User: The target is the pilus assembly protein PilZ from Sphingorhabdus, possibly just one domain of it.

Target sequence: MAGDEHLFNSRLFRRDEVRIAGEVRERGGAKQKISVIDLSQAGFRMHCVFLIPKDRTIFLTMPGLEAMEARIAWHQDDYYGCAFARKLYPAVFEHIIKTNPALALHR

Starting minibinder, 82 residues: SEESSSVKEEIRELIDILSDLLQRLLENGAPSSVIDSIEDIFALLAQGHNTMSDEELQAQFLDSEEFRRKLEEVFRFAEEQQ

This is the structural model for those sequences.
Amino acid sequence: MAGDEHLFNSRLFRRDEVRIAGEVRERGGAKQKISVIDLSQAGFRMHCVFLIPKDRTIFLTMPGLEAMEARIAWHQDDYYGCAFARKLYPAVFEHIIKTNPALALHR
Amino acid sequence: SEESSSVKEEIRELIDILSDLLQRLLENGAPSSVIDSIEDIFALLAQGHNTMSDEELQAQFLDSEEFRRKLEEVFRFAEEQQ
């Protein structure tokens, strides 16, 4: 799998591992508890035990932040990969990462 | 309501194609770097579809040789995986 290369350079958007207890809802639906397990300015991945069909728009709420619209790109088992409808501003992304480091969540 | 928009429909089709591709690649155990890269392309298209005008979408994606080459590399890689 020597591949290269520039196509698969992930430098478009830095991703950080996190563990953020949050909620998602579909349009018109009830809120469901989830865990955000990684995050970038462009999107996130979450653990969600409820089935959400792949073509749904969802709204993610993390503590202290307003709801953010996202679209599901893929799902496998209880994991979902999602893209935000609008990129997070860099300052918002940095704030979330600083206040939710994955290592600190083990305590 | 006469927004048309064959441009917006083309972008939506690309979004759906990439989502289906991501699903197949995950089922086949593709490397996470591939999944990450294609997710980023999916996000660029989804965000463009949500925020850009038809003229911007045409210029940035449909008329962009750079974007076309990136899509071709994605699809070529997908064929090589299975």

Where is the site?

Advisor: It spans the target's strands around Arg45, Arg71 and Trp74 and loops carrying Phe13, Arg15 and Arg86. The binder meets it mainly with helices 1 and 2. All structures and outcomes here are computed predictions, not laboratory measurements. Each trial edits the baseline, the best binder so far, and is compared with it.

User: The first trial is Leu26Val/Asp36Glu. Leu26, in helix 1, rests on the target's Trp74 and Gln76, while Asp36, in helix 2, forms a salt bridge with its Arg45. What happens?

Advisor: Predicted binding is stronger, and both edits enter the baseline. Val26 keeps leucine's contacts, while the longer Glu36 pairs with the target's Arg11 and lies against Arg15, with a backbone hydrogen bond. Neither edit can be credited alone.

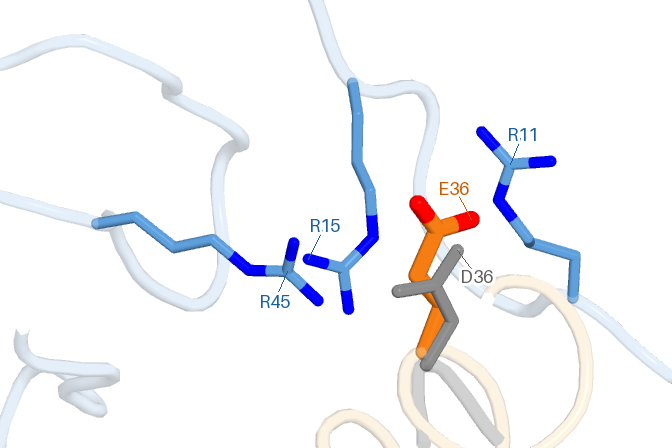
Asp36Glu beside the target's Arg11, Arg15 and Arg45, with the old side chain gray, the new one orange and target residues blue. These views use one predicted model apiece and draw its polar contacts as dashes; the discussion ignores those that don't recur across predictions.

User: What about Gln23Asn? This helix 1 glutamine touches the target's Lys54 and Trp74 and hydrogen-bonds to the His75 backbone.

Advisor: It scores above the baseline and is kept. Asn23 gives up Lys54 but retains the other contacts. The shorter amide may make the same hydrogen bond with less flexibility to lose.

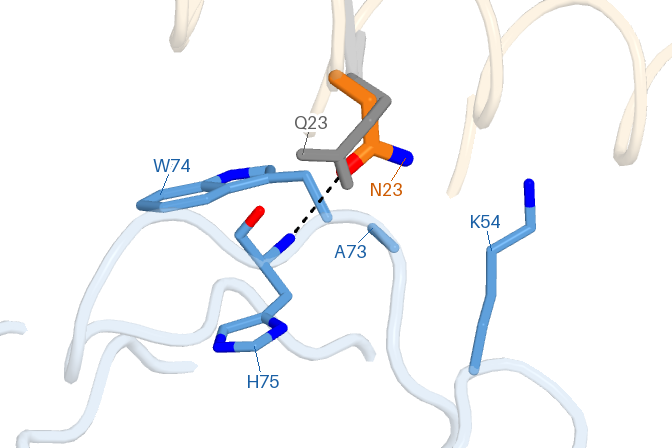
Gln23Asn with the target's Lys54, Ala73, Trp74 and His75.

User: Next is Glu39Asp/Thr51Tyr, in helix 2. Glu39 bridges the target's Arg15 and Arg45 and hydrogen-bonds to Trp74; Thr51 leans on its Arg86.

Advisor: This variant is far less likely to bind, by the model, and has no reliable placement on the target. Aspartate may be too short to reach those partners, but either edit could be responsible.

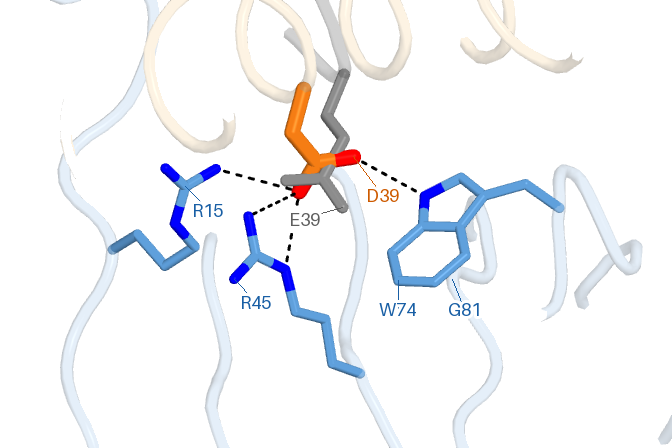
Glu39Asp with the target's Arg15, Arg45, Trp74 and Gly81.

User: And Val26Trp, where valine sits against the target's Trp74 and Gln76?

Advisor: Predicted binding is much weaker. Tryptophan touches the same residues, but the binder's Gln47 loses the target's Lys87. A spot that accepts leucine or valine may be too tight for an indole ring.

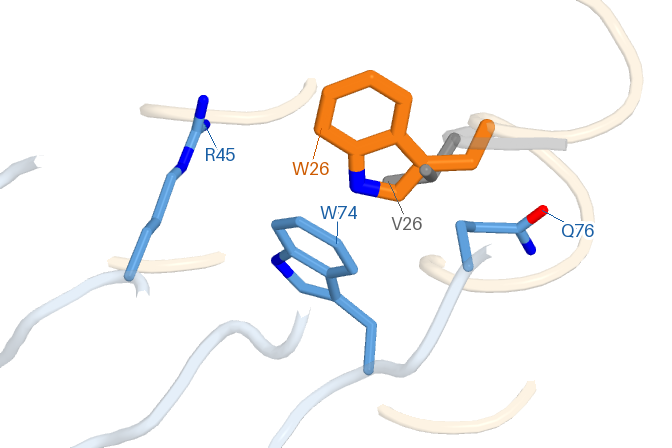
Val26Trp with the target's Arg45, Trp74 and Gln76.

User: How does Leu44Glu/Ala46Ser fare? In helix 2, Leu44 lies on the target's Leu12 and Phe13, and Ala46 grazes its Arg71.

Advisor: The pair scores far below the baseline. Glu44 holds no lasting contact, Ser46 still grazes Arg71, and the binder's Asp40 stops packing against Phe13. Putting charge on a hydrophobic patch is a plausible cause, though the edits are not separated.

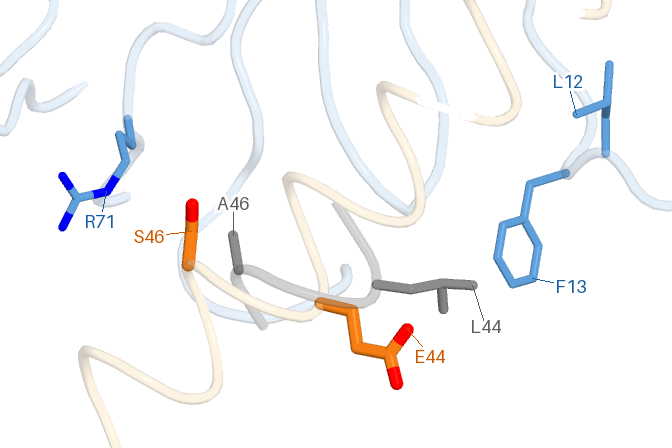
Leu44Glu/Ala46Ser with the target's Leu12, Phe13 and Arg71.

User: What of Lys70Leu, in helix 4, where lysine only brushes the target's Ser10?

Advisor: Predicted binding is about the same, so Lys70 stays. Leucine settles against the target's Leu7, but this peripheral contact seems to add little.

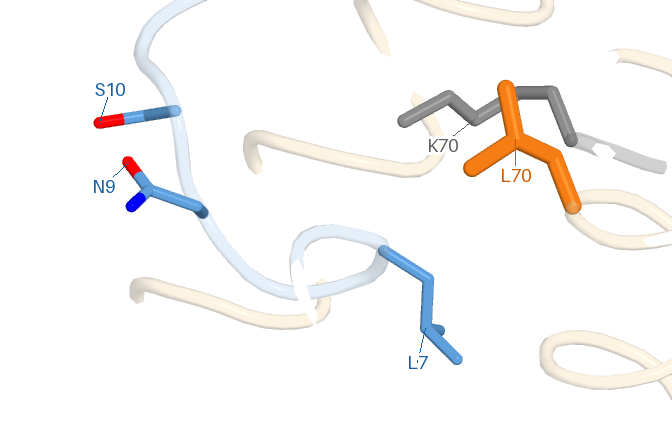
Lys70Leu with the target's Leu7, Asn9 and Ser10.

User: Ala43Gly removes a helix 2 methyl group that lightly touches the target's Ala42 and Ala83. Does it matter?

Advisor: It is predicted to weaken binding greatly. Gly43 grazes only Ala83, although the binder's Asp16 gains a salt bridge to the target's Arg71. Glycine may destabilize the helix and leave a small gap.

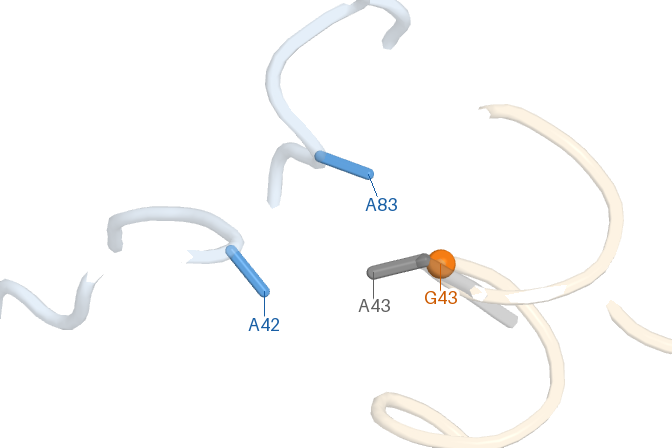
Ala43Gly with the target's Ala42 and Ala83.

User: What does Thr51Tyr do alone, replacing the threonine against the target's Arg86?

Advisor: It scores far below the baseline. Tyrosine still meets Arg86, but the binder's Asn50 loses its hydrogen bond to the target's Ala85 backbone, perhaps displaced by the ring. This edit could thus explain the earlier paired result, leaving Glu39Asp unresolved.

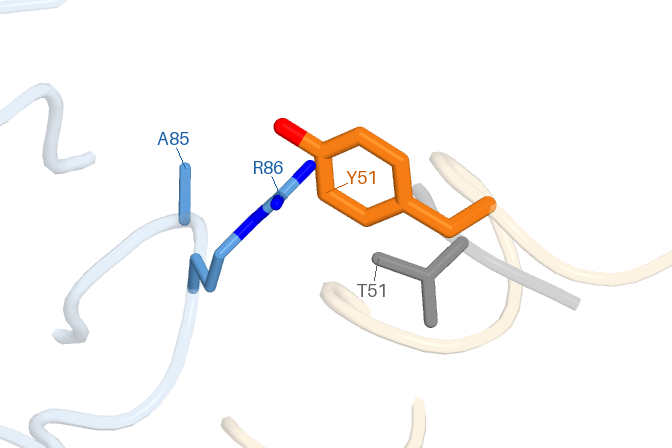
Thr51Tyr with the target's Ala85 and Arg86.

User: Now Asp40Tyr, in helix 2. The aspartate pairs with the target's Arg15, lies against Leu12 and Phe13, and hydrogen-bonds to their backbone.

Advisor: Binding becomes far less likely, by the model, and no dependable pose emerges. A bulky, neutral ring probably cannot replace a compact carboxylate that engages both arginine and backbone.

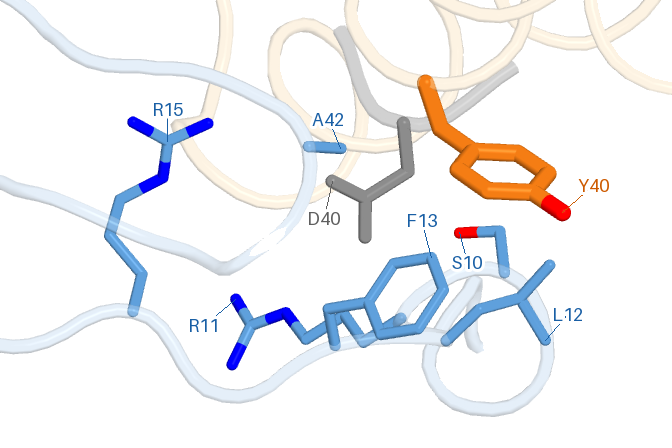
Asp40Tyr with the target's Ser10, Arg11, Leu12, Phe13, Arg15 and Ala42.

User: And Ile15Trp, where the helix 1 isoleucine just reaches the target's Arg71?

Advisor: Predicted binding is much weaker. The pose shifts, and Trp15 finds no stable partner. The binder's Phe42 leaves Arg71, and its Asp40 loses the hydrogen bond to the target's Leu12. The large ring may disturb how the binder's helices fit together.

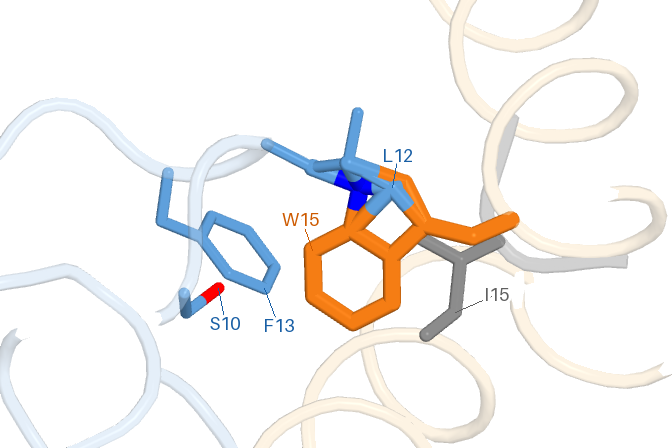
Ile15Trp with the target's Ser10, Leu12 and Phe13, the old binder superimposed on the variant's pose.

User: What about Ser33Arg? This helix 2 serine has no consistent target contact.

Advisor: It scores roughly level with the baseline and is not kept. Arginine hydrogen-bonds to the target's Phe8 backbone, perhaps in too exposed a place to count.

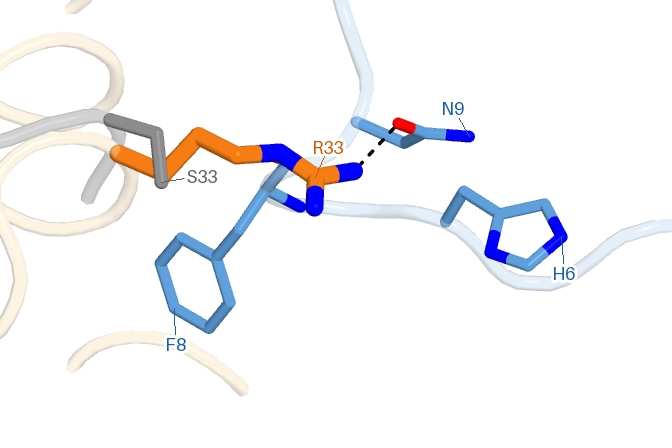
Ser33Arg with the target's His6, Phe8 and Asn9.

User: Asp40Gln returns to the aspartate that engages the target's Leu12, Phe13 and Arg15. What is the result?

Advisor: The edit is predicted to weaken binding sharply. Gln40 merely skims Phe13, and the binder's Glu36 loses its backbone hydrogen bond with Arg15. Together with the tyrosine result, this suggests that the position needs aspartate's charge, short reach or both.

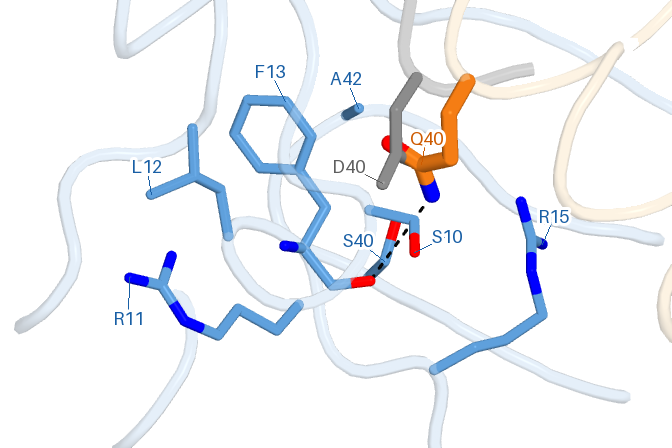
Asp40Gln with the target's Ser10, Arg11, Leu12, Phe13, Arg15, Ser40 and Ala42.

User: How about Glu36Tyr? In this baseline, the glutamate lies against the target's Arg15, with a backbone hydrogen bond, and near its like-charged Asp38.

Advisor: The variant falls far below the baseline in score. Tyrosine contacts the target's Arg11, Arg15 and Arg45, but the hydrogen bond goes. These arginines likely prefer an acid, even with Asp38 nearby.

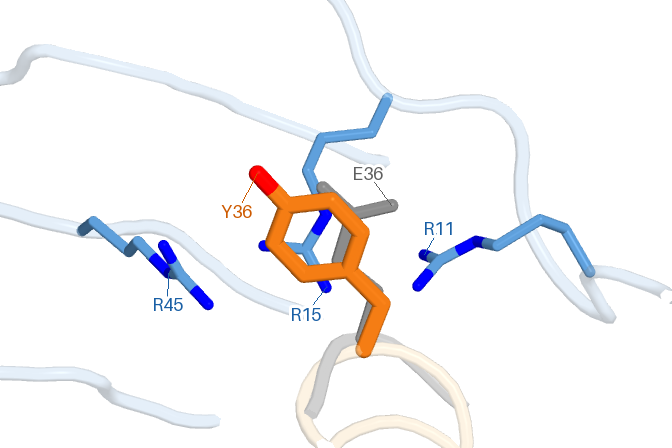
Glu36Tyr with the target's Arg11, Arg15 and Arg45.

User: And Glu39Phe, replacing the glutamate that links the target's Arg15, Arg45 and Trp74?

Advisor: By the model, it is much less likely to bind, and its placement is uncertain. Phenylalanine can form neither the salt bridges nor the hydrogen bond, which probably explains the drop.

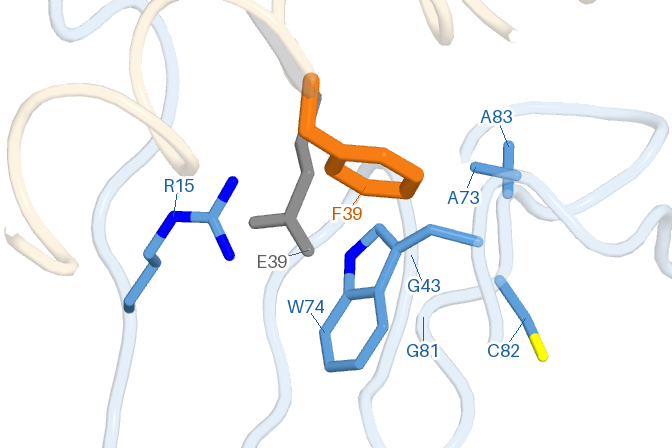
Glu39Phe superimposed on the earlier design's pose, with the target's Arg15, Gly43, Ala73, Trp74, Gly81, Cys82 and Ala83.

User: What does Ser64Asn do, in a binder loop without lasting target contacts?

Advisor: Predicted binding is essentially unchanged, and serine stays. Asparagine also remains clear of the target, as fits a polar swap away from the interface.

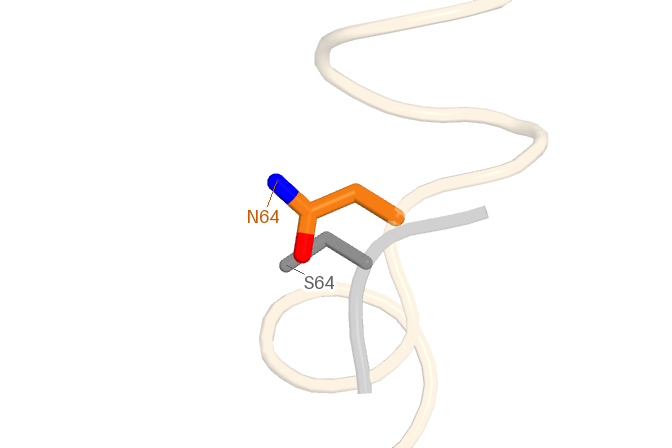
Ser64Asn, with no target residue near enough to draw.

User: Next comes Ala46Tyr, at the alanine that grazes the target's Arg71.

Advisor: It is predicted to strengthen binding and joins the baseline. Tyr46 spreads over the target's Ala70, Arg71, Ala83, Phe84 and Ala85. The binder's Asp16 gains a salt bridge to Arg71, though its Asn50 loses the hydrogen bond to Ala85. The ring appears to fill space that alanine leaves empty.

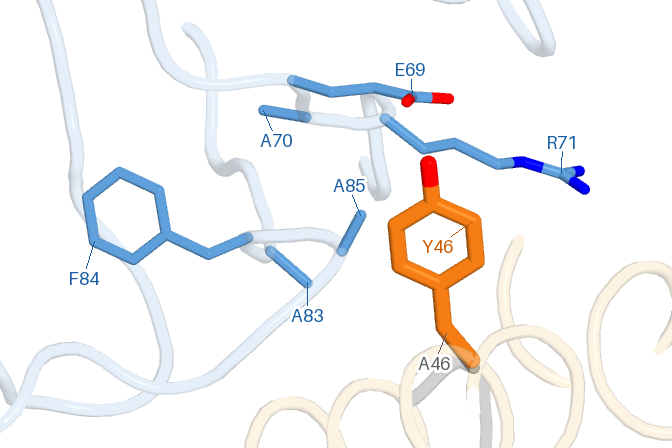
Ala46Tyr with the target's Glu69, Ala70, Arg71, Ala83, Phe84 and Ala85.

User: And Leu22Tyr, where the helix 1 leucine presses against the target's Trp74?

Advisor: Predicted binding is far weaker, with no trustworthy pose. Leucine probably fits snugly there, leaving little room for a longer, rigid side chain with a polar tip.

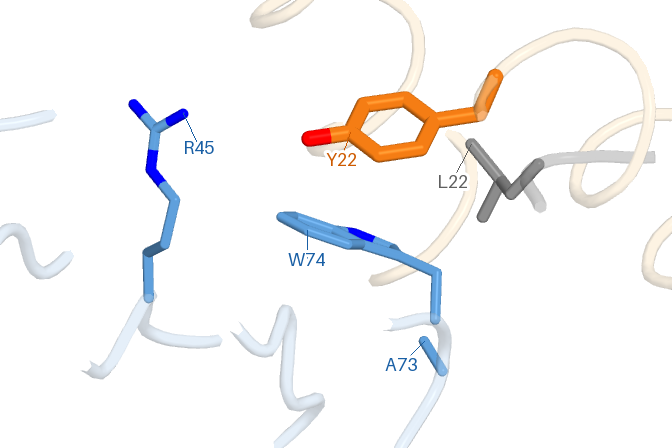
Leu22Tyr with the target's Arg45, Ala73 and Trp74.

User: What about Gln47Glu? This helix 2 glutamine hydrogen-bonds to the target's backbone at Ala42 and Phe84 and touches Arg86 and Lys87.

Advisor: It scores about the same as the baseline, so glutamine remains. Glu47 still touches Arg86 and Lys87, and trades the old hydrogen bonds for a salt bridge to Lys87 and a hydrogen bond to its backbone. The exchange seems to even out.

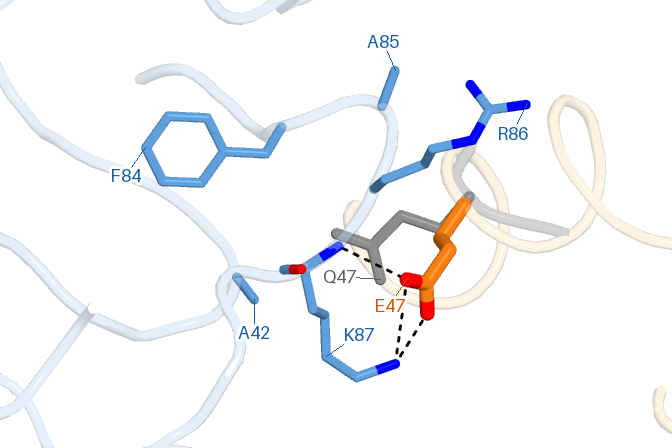
Gln47Glu with the target's Ala42, Phe84, Ala85, Arg86 and Lys87.

User: Which design is best overall?

Advisor: The one carrying Gln23Asn/Leu26Val/Asp36Glu/Ala46Tyr. It scores far above the start, with a confidently predicted interface.

Final sequence: SEESSSVKEEIRELIDILSDLLNRLVENGAPSSVIESIEDIFALLYQGHNTMSDEELQAQFLDSEEFRRKLEEVFRFAEEQQ

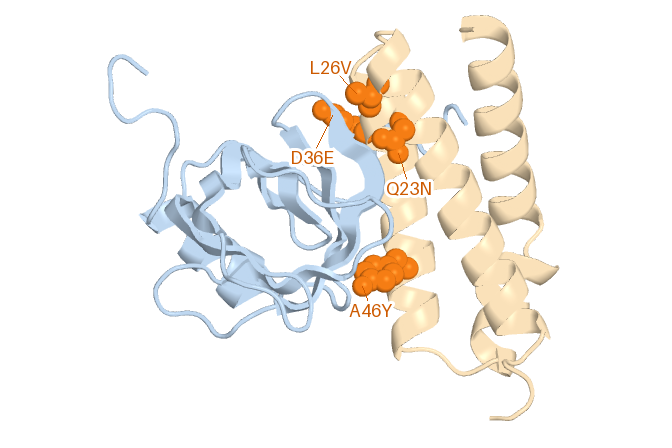
The whole final complex, with the target pale blue, the binder pale orange and side chains that differ from the start as orange spheres.

User: What does this target want from a binder?

Advisor: The predictions favor acidic residues on helix 2, namely Glu36, Glu39 and Asp40, facing the target's Arg11, Arg15 and Arg45. Around the target's Trp74, they favor modest aliphatic side chains at binder positions 22 and 26 and a short amide at 23. The binder's Phe42 and Tyr46 cover the strand surface near Arg71 and Ala83, while its Leu44 supplies a hydrophobic partner for Leu12 and Phe13. Position 47 accepts glutamine or glutamate.

The predictions disfavor neutralizing those acids, glycine at binder position 43, and large rings at 15, 22, 26 or 51. Charge at 44 is also suspect, and the edits at 33, 64 and 70 make little difference.